Interviewer: Which surface of the target, a plasmid stabilization system protein, does this nanobody cover?

The target sequence is: MAYKFTFTRRFQKHFKTLTAHEKNQLMKKLELLSQNPTHPSLRTKHIQGTDRLYECSVNMDIRIIWYYEGNTMIILVDVGHHDILKQF

The starting binder is: EVQLVESGGGLVQPGRSLTLSCAASGFTFGGNVMGWYRQAPGKQRELVAAIDSRSIYYADSVKGRFTISRDNAKNSIYLQMNSLRPEDTALYYCAAFEMSANSFNMYWGQGTQVTVSS

Folding the sequences together gives this model.
Amino acid sequence: MAYKFTFTRRFQKHFKTLTAHEKNQLMKKLELLSQNPTHPSLRTKHIQGTDRLYECSVNMDIRIIWYYEGNTMIILVDVGHHDILKQF
Amino acid sequence: EVQLVESGGGLVQPGRSLTLSCAASGFTFGGNVMGWYRQAPGKQRELVAAIDSRSIYYADSVKGRFTISRDNAKNSIYLQMNSLRPEDTALYYCAAFEMSANSFNMYWGQGTQVTVSS
């Protein structure tokens, strides 16, 4: 079963600032994340120093910050250039 | 009930031009992005061009030859393809994305064939 998503206001705000190319790349990665969060191409990693936050890669520069909510939901916290990790 | 309908494909000689059209219904402007993808025989589907309210993207292989445009009143996007080459031969798909707090959706058309051959 694919995970359902909830997008935070922070994620939605930063999504709007992405270029059309970055938005297309993100949408392809979100489809994959919903099907298989551990797929190798996502390069999923637990964010050290946090309880339950994960990161995965859209491309070389763009990261998705997210966490599991129960068995069926993923909460999308933020998206942006990899230096957003400094805030976590 | 979002539908994307492509048209304008065909068989043309190298160096000629075509214009592809994609009409969208059940889908409205917002934070959305639309684009053209293509899939050549034996290859993966690739993004050719994309457009939203703020930016336009072209793949390097088509930059300078292809132009994407959007007509918000007709809820349509276009791809003007100039100086066509045999390697542009592919099935061309219109795609659209939308996102809300509780969902994201990606919509695809059925595709229109472009064949560039002498």

Designer: It covers a largely helical stretch from target Phe11 to Glu31, plus a strand carrying Phe5 and Phe7. The binder's CDR3 meets the hydrophobic part, while CDR1, CDR2 and the framework gather around target Ala20, Lys23 and Asn24. Numbering is sequential along each chain, not by an antibody scheme. All structures and binding changes here are computed, with no measurement to confirm them.

Interviewer: Should the first candidate, S55T with N102G, be avoided?

Designer: Not necessarily; it's predicted to be neutral. In CDR2, Thr55 keeps serine's hydrogen bond to the target's Ala20 backbone and adds contact with Thr19. CDR3's Gly102 stays peripheral, while binder Ala101 loses a backbone bond to target Phe7. The start remains our reference, the best design so far.

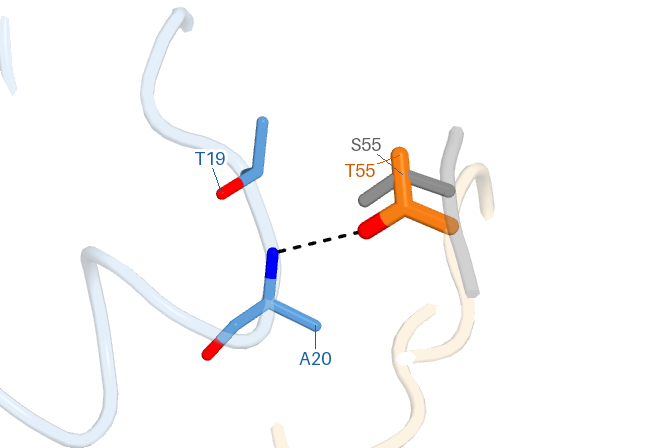
S55T is shown near Thr19 and Ala20, with the old side chain gray, the new one orange and target residues blue. In every panel, a dashed line is a polar contact in that particular model; a bond that most other predictions lack is treated as absent in the text.

Interviewer: Does F97I with F104L compromise recognition of the target?

Designer: No, predicted recognition improves greatly, and this becomes the reference. In CDR3, Ile97 keeps target Met27 and adds Lys23 and Asn24. Leu104 trades target Phe5, Phe7, Leu30 and Glu31 for Phe15 and Met27. Smaller aliphatic side chains may settle against the helices better than rings, though neither mutation is tested alone.

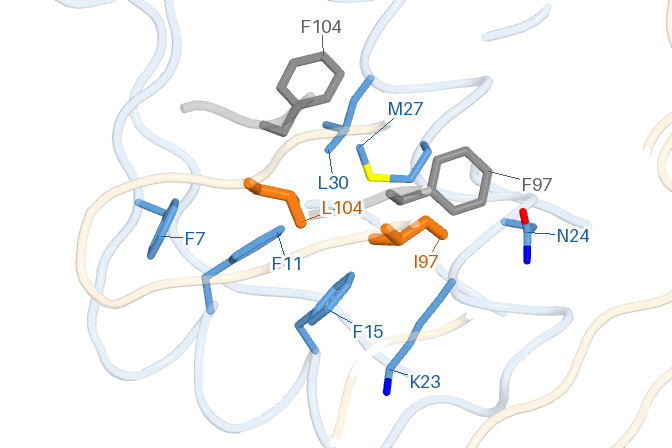
F97I and F104L appear with target Phe15, Lys23, Asn24 and Met27.

Interviewer: Is A101Y with L104Y likely to hurt the interaction?

Designer: Yes, it's expected to hurt badly. Tyr101, like alanine, only grazes the target. Tyr104 reaches target Phe5, Phe7 and Leu30 but leaves Phe15. It resembles the earlier phenylalanine, suggesting that a ring here fits less well despite its reach.

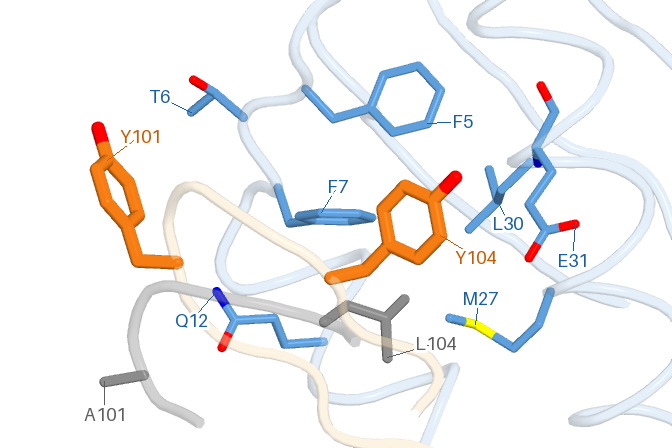
A101Y and L104Y appear with target Phe5, Phe7, Met27 and Leu30.

Interviewer: Is A50K with I97L neutral for binding?

Designer: No, it's predicted to be highly detrimental, and no reliable binding arrangement emerges. The binder's Ala50 rests against target Ala20, where a long, charged lysine may not fit. Leucine's different branching at 97 could also matter.

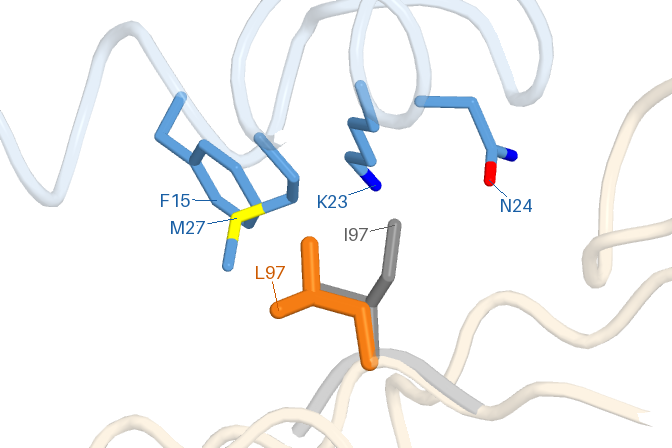
I97L is overlaid on the reference pose beside target Lys23, Asn24 and Met27.

Interviewer: Does D52E with Y57S hurt binding?

Designer: Yes, modelled binding falls sharply. Glu52 keeps the salt bridge to target Lys23, and Ser57 still meets target His21, but binder Arg54 and Ser55 lose hydrogen bonds to the target backbone. The longer acid or the missing ring may displace CDR2.

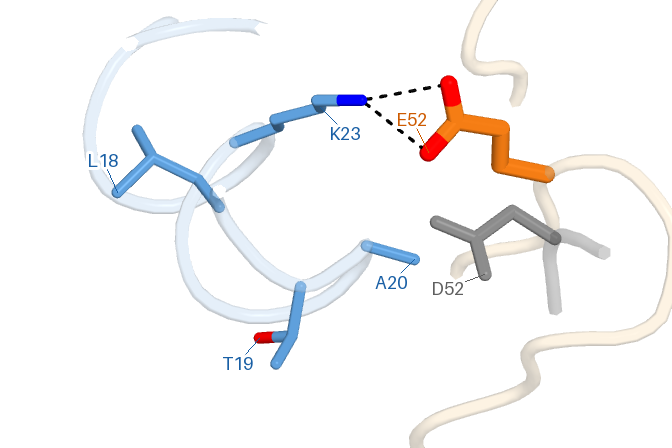
D52E is shown beside target Ala20 and Lys23.

Interviewer: How would D52I with M99V change the interaction?

Designer: It's predicted to weaken it greatly, leaving the binder's placement uncertain. Isoleucine cannot replace Asp52's salt bridge, and valine probably lacks Met99's reach toward target Phe7, Phe11 and Phe15.

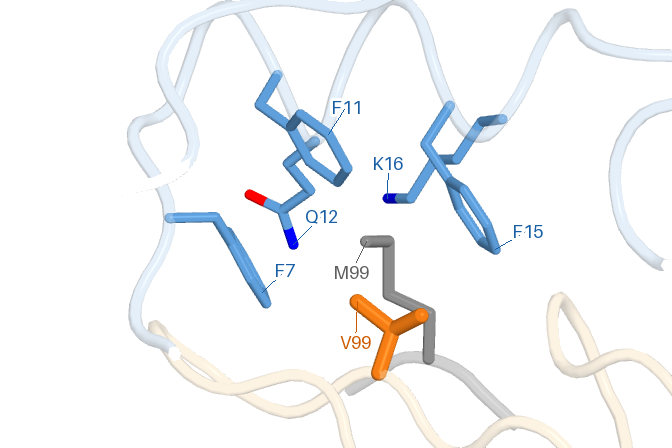
M99V is shown among target Phe7, Phe11, Gln12 and Phe15.

Interviewer: Should M99W with A101I be avoided?

Designer: Yes, predicted binding drops steeply. Trp99 keeps target Phe15 and gains Lys16 but abandons Phe7, Phe11 and Gln12, although Ile101's backbone bonds to that glutamine. Flexible methionine may follow this aromatic surface better than rigid tryptophan.

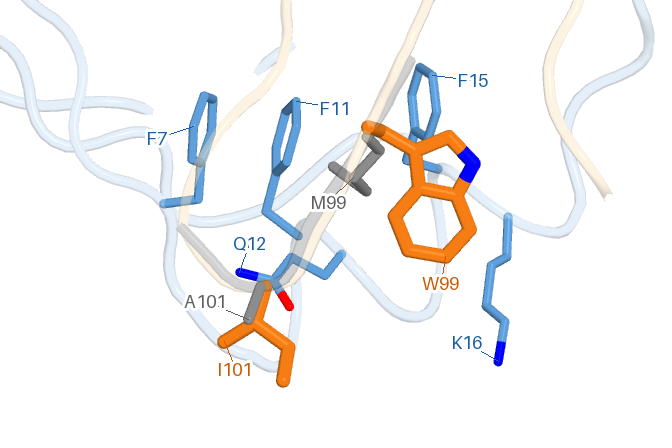
M99W and A101I appear with target Gln12, Phe15 and Lys16.

Interviewer: Does R54S with N102G compromise recognition?

Designer: No, computed recognition is about the same, so the reference stays. Ser54 gives up arginine's bonds to the target backbone at Thr17 and Leu18, but removes a positive charge near target Lys23. Gly102 gains a backbone bond to target Phe7. These effects may cancel.

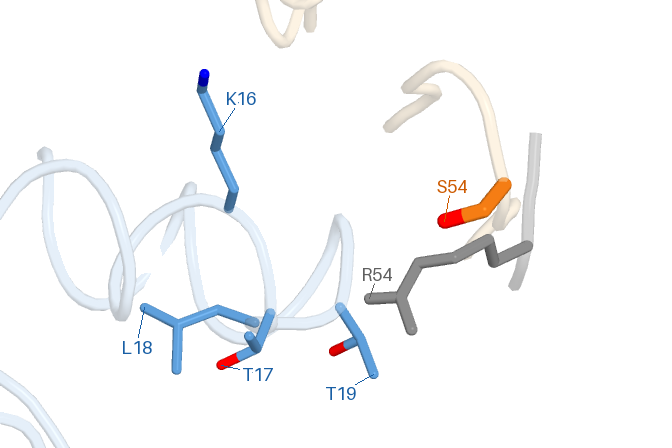
R54S is shown beside target Lys16, Thr17 and Leu18.

Interviewer: Is S55T with S103R likely to hurt the interaction?

Designer: No, it's predicted to help, and both mutations enter the reference. Thr55 again adds target Thr19. Ser103 only brushes target Phe7, whereas Arg103 lies against Met73, despite the like charge of target Lys4 nearby. Binder Ile97 also takes over target Phe15 from Leu104. The added packing may explain the gain, but neither mutation is isolated.

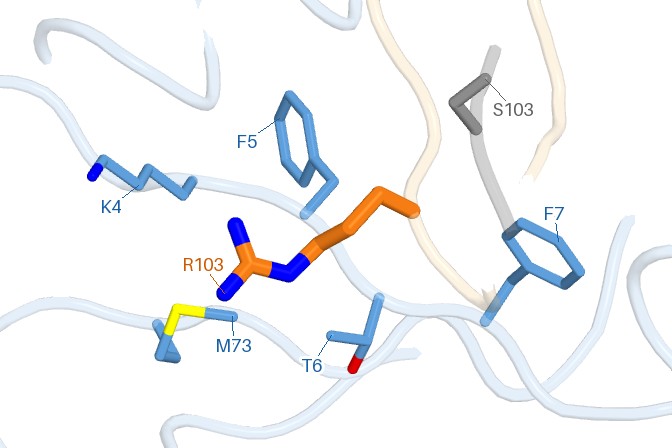
S103R is shown with target Lys4, Phe7 and Met73.

Interviewer: Is S100A with N102G a neutral change?

Designer: Yes, neutral in the predictions, and it isn't carried forward. Ala100 loses only a glancing contact with target Phe7, and Gly102 skims the strand as asparagine does. Neither side chain seems to contribute much.

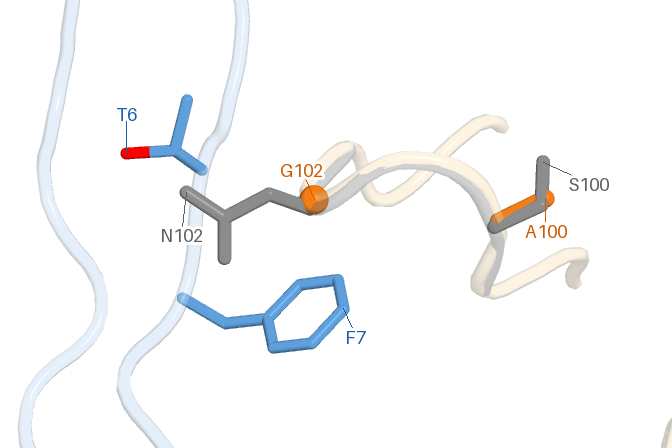
S100A and N102G appear beside target Thr6 and Phe7.

Interviewer: Does I97E with N102S hurt binding?

Designer: Yes, predicted binding suffers heavily. Glu97 gains a hydrogen bond to target Asn24 and keeps Met27 but loses Phe15, while Ser102 stays marginal. Burying a charge beside hydrophobic residues probably costs more than that bond returns.

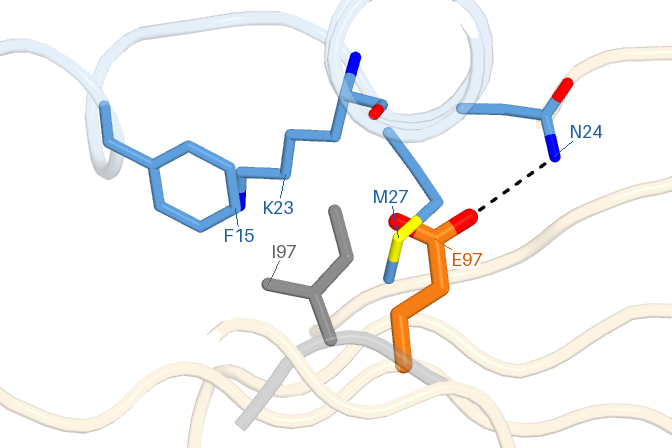
I97E is shown with target Phe15, Asn24 and Met27.

Interviewer: How would A96Y with R103Y change the interaction?

Designer: The modelled interaction becomes much weaker. Tyr103 loses arginine's contact with target Met73, and binder Leu104 loses its backbone bond to target Phe5. Ala96 hardly meets the target and Tyr96 finds no lasting partner, so its bulk may instead disturb CDR3.

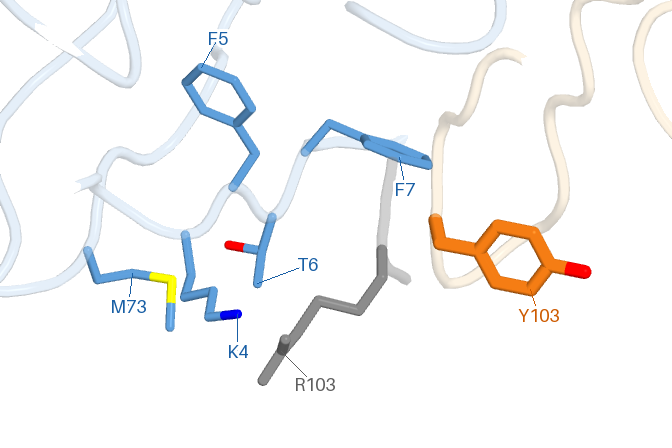
R103Y is shown near target Lys4, Phe5, Phe7 and Met73.

Interviewer: Should the candidate with V33F and G35H be avoided?

Designer: Yes, expected binding is far poorer, with no dependable pose. In CDR1, Val33 sits against target Ala20 and Lys23, and Gly35 lies near target Asn24. Adding rings there may crowd the helix.

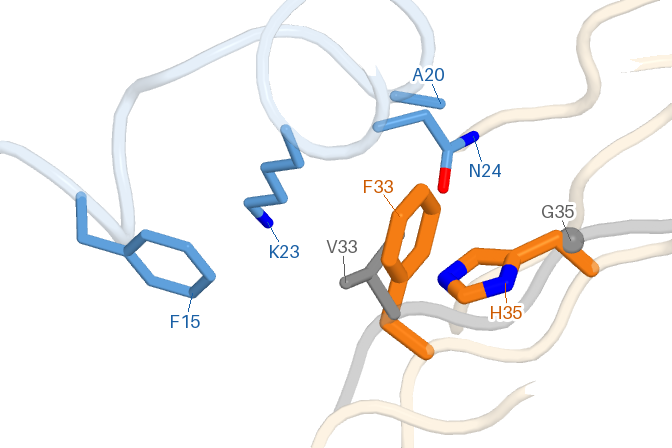
V33F and G35H appear with target Ala20, Lys23 and Asn24.

Interviewer: Does R54Q with L104I compromise recognition?

Designer: Yes, severely, according to the prediction. Gln54 loses arginine's bonds to the target backbone. In this reference, Leu104 bonds to target Phe5's backbone and nestles among Phe5, Phe7, Phe11 and Leu30; Ile104 exchanges Phe5 and Phe11 for Phe15 and Met27. An earlier candidate tolerates losing Arg54, so isoleucine, branched close to the backbone, is the likelier cause.

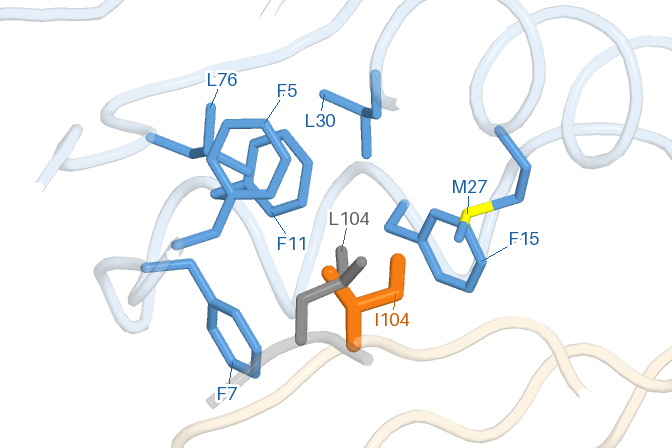
L104I is shown among target Phe5, Phe7, Phe11, Phe15 and Leu30.

Interviewer: Is D52G with R54Y likely to hurt the interaction?

Designer: Yes, a large loss is predicted. Gly52 cannot pair with target Lys23, and Tyr54 drops the bonds to the target backbone from Lys16 to Leu18. CDR2 plausibly loses too much polar anchoring at once.

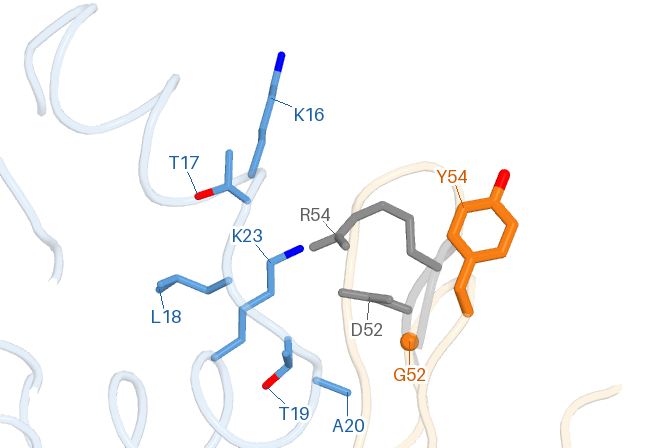
D52G and R54Y appear with target Lys16, Thr17, Leu18 and Lys23.

Interviewer: Is D52I with A95W neutral for binding?

Designer: No, it's computed to be very damaging, and the binder cannot be placed reliably. Asp52's salt bridge is again removed, and tryptophan may overfill the spot where CDR3's Ala95 meets target Met27.

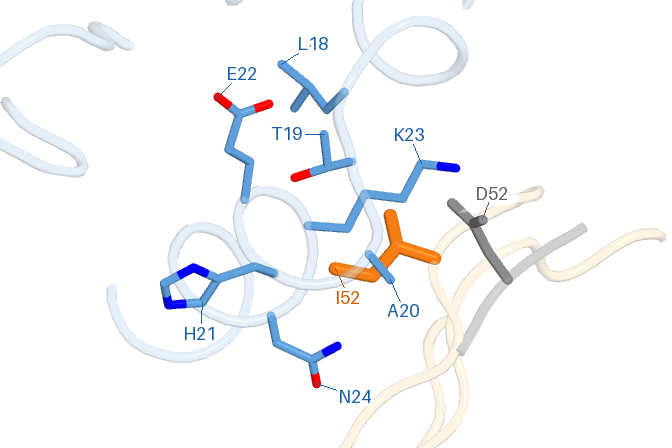
D52I is overlaid on the reference pose near target Ala20 and Lys23.

Interviewer: Does G35T with N102L hurt binding?

Designer: No, predicted binding is essentially unchanged, and the reference stands. Thr35 turns a faint contact with target Asn24 into packing and a hydrogen bond, while Leu102 stays peripheral. Binder Ala95 and Ile97 lose target Met27 and Phe15, respectively, perhaps offsetting that gain.

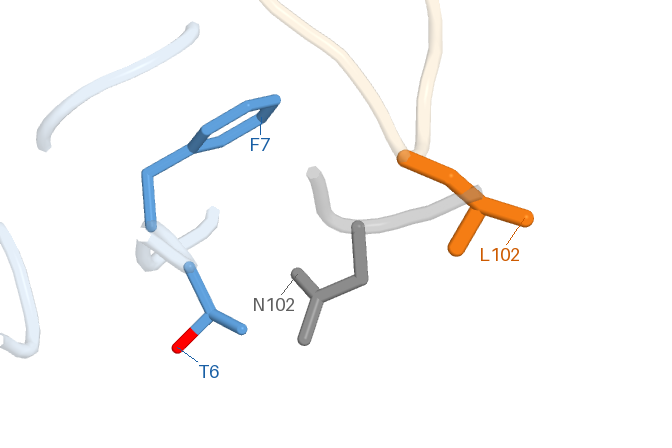
N102L is shown beside target Thr6 and Phe7.

Interviewer: How would V33L with L104I change the interaction?

Designer: It's expected to weaken it substantially. Leu33 keeps valine's partners, target Ala20 and Lys23. Ile104 retains target Phe7 and Phe11 but loses Leu30 and Phe5, including the backbone bond. That again casts suspicion on isoleucine, without clearing Leu33.

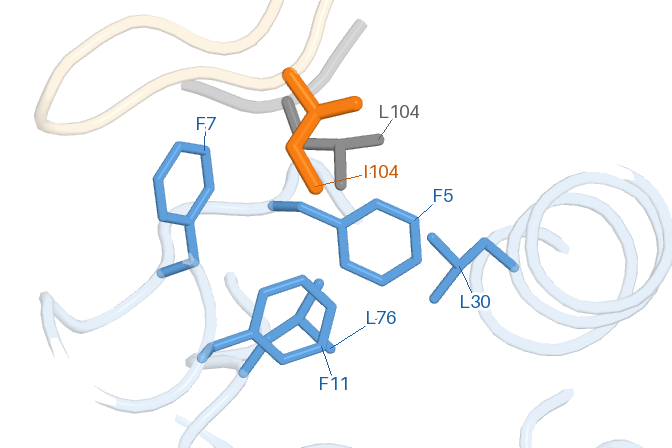
L104I appears with target Phe5, Phe7, Phe11 and Leu30.

Interviewer: Should Y57T with M106S be avoided?

Designer: Yes, predicted binding drops a long way, with no trustworthy pose. Tyr57 covers target His21, and CDR3's Met106 spans target Phe5, Met27, Leu30 and Glu31. Short polar replacements probably cannot supply that packing.

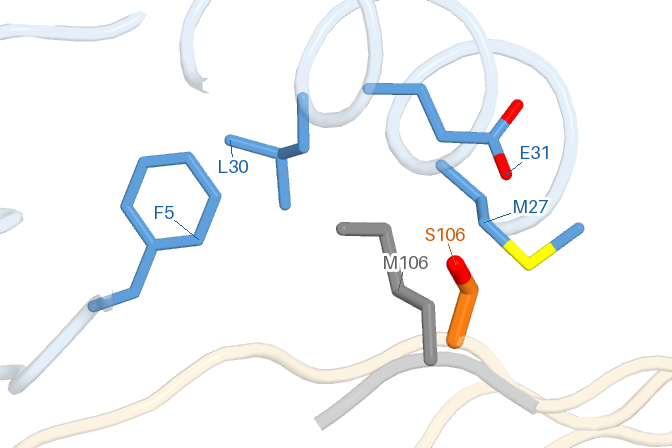
M106S is overlaid on the reference pose beside target Phe5, Met27, Leu30 and Glu31.

Interviewer: Which design comes out best overall?

Designer: The one carrying S55T, F97I, S103R and F104L, which is predicted to bind far better than the start and has a confidently modelled interface.

Its sequence is: EVQLVESGGGLVQPGRSLTLSCAASGFTFGGNVMGWYRQAPGKQRELVAAIDSRTIYYADSVKGRFTISRDNAKNSIYLQMNSLRPEDTALYYCAAIEMSANRLNMYWGQGTQVTVSS

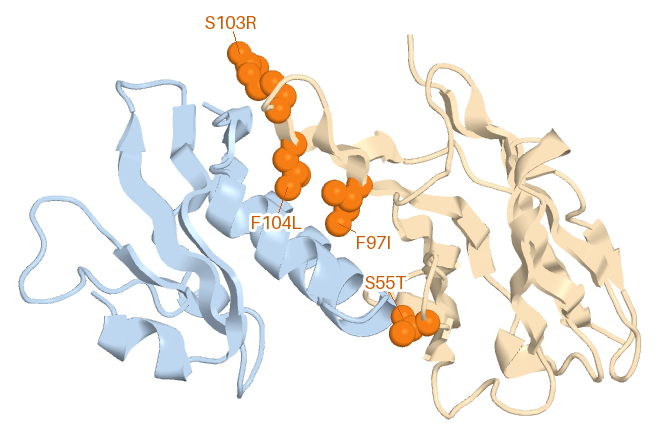
The whole complex shows the target in pale blue and the binder in pale orange, with the side chains changed from the start as orange spheres.

Interviewer: What does this target want from a binder?

Designer: The predictions favor nonaromatic hydrophobic side chains in CDR3: Ile97 on target Phe15 and Met27, Met99 among the target's phenylalanines, and Leu104 and Met106 against target Phe5 and Leu30. At the edge, binder Arg103 reaches target Met73.

In CDR2 they favor a short acid, Asp52, facing target Lys23, with Thr55 and Tyr57 along target Thr19 to His21. Framework Tyr37 and Trp108 hydrogen-bond to target Asn24 and Glu31, respectively, though neither is varied. Binder positions 100 and 102 look tolerant.

Because the mutations come in pairs, the warnings are inferences. The predictions argue against extra bulk at binder positions 33, 50 and 95, a charge at 97, rings or isoleucine at 104, and replacing Asp52, Tyr57, Met99 or Met106. They favor preserving close packing over gaining a hydrogen bond at its expense.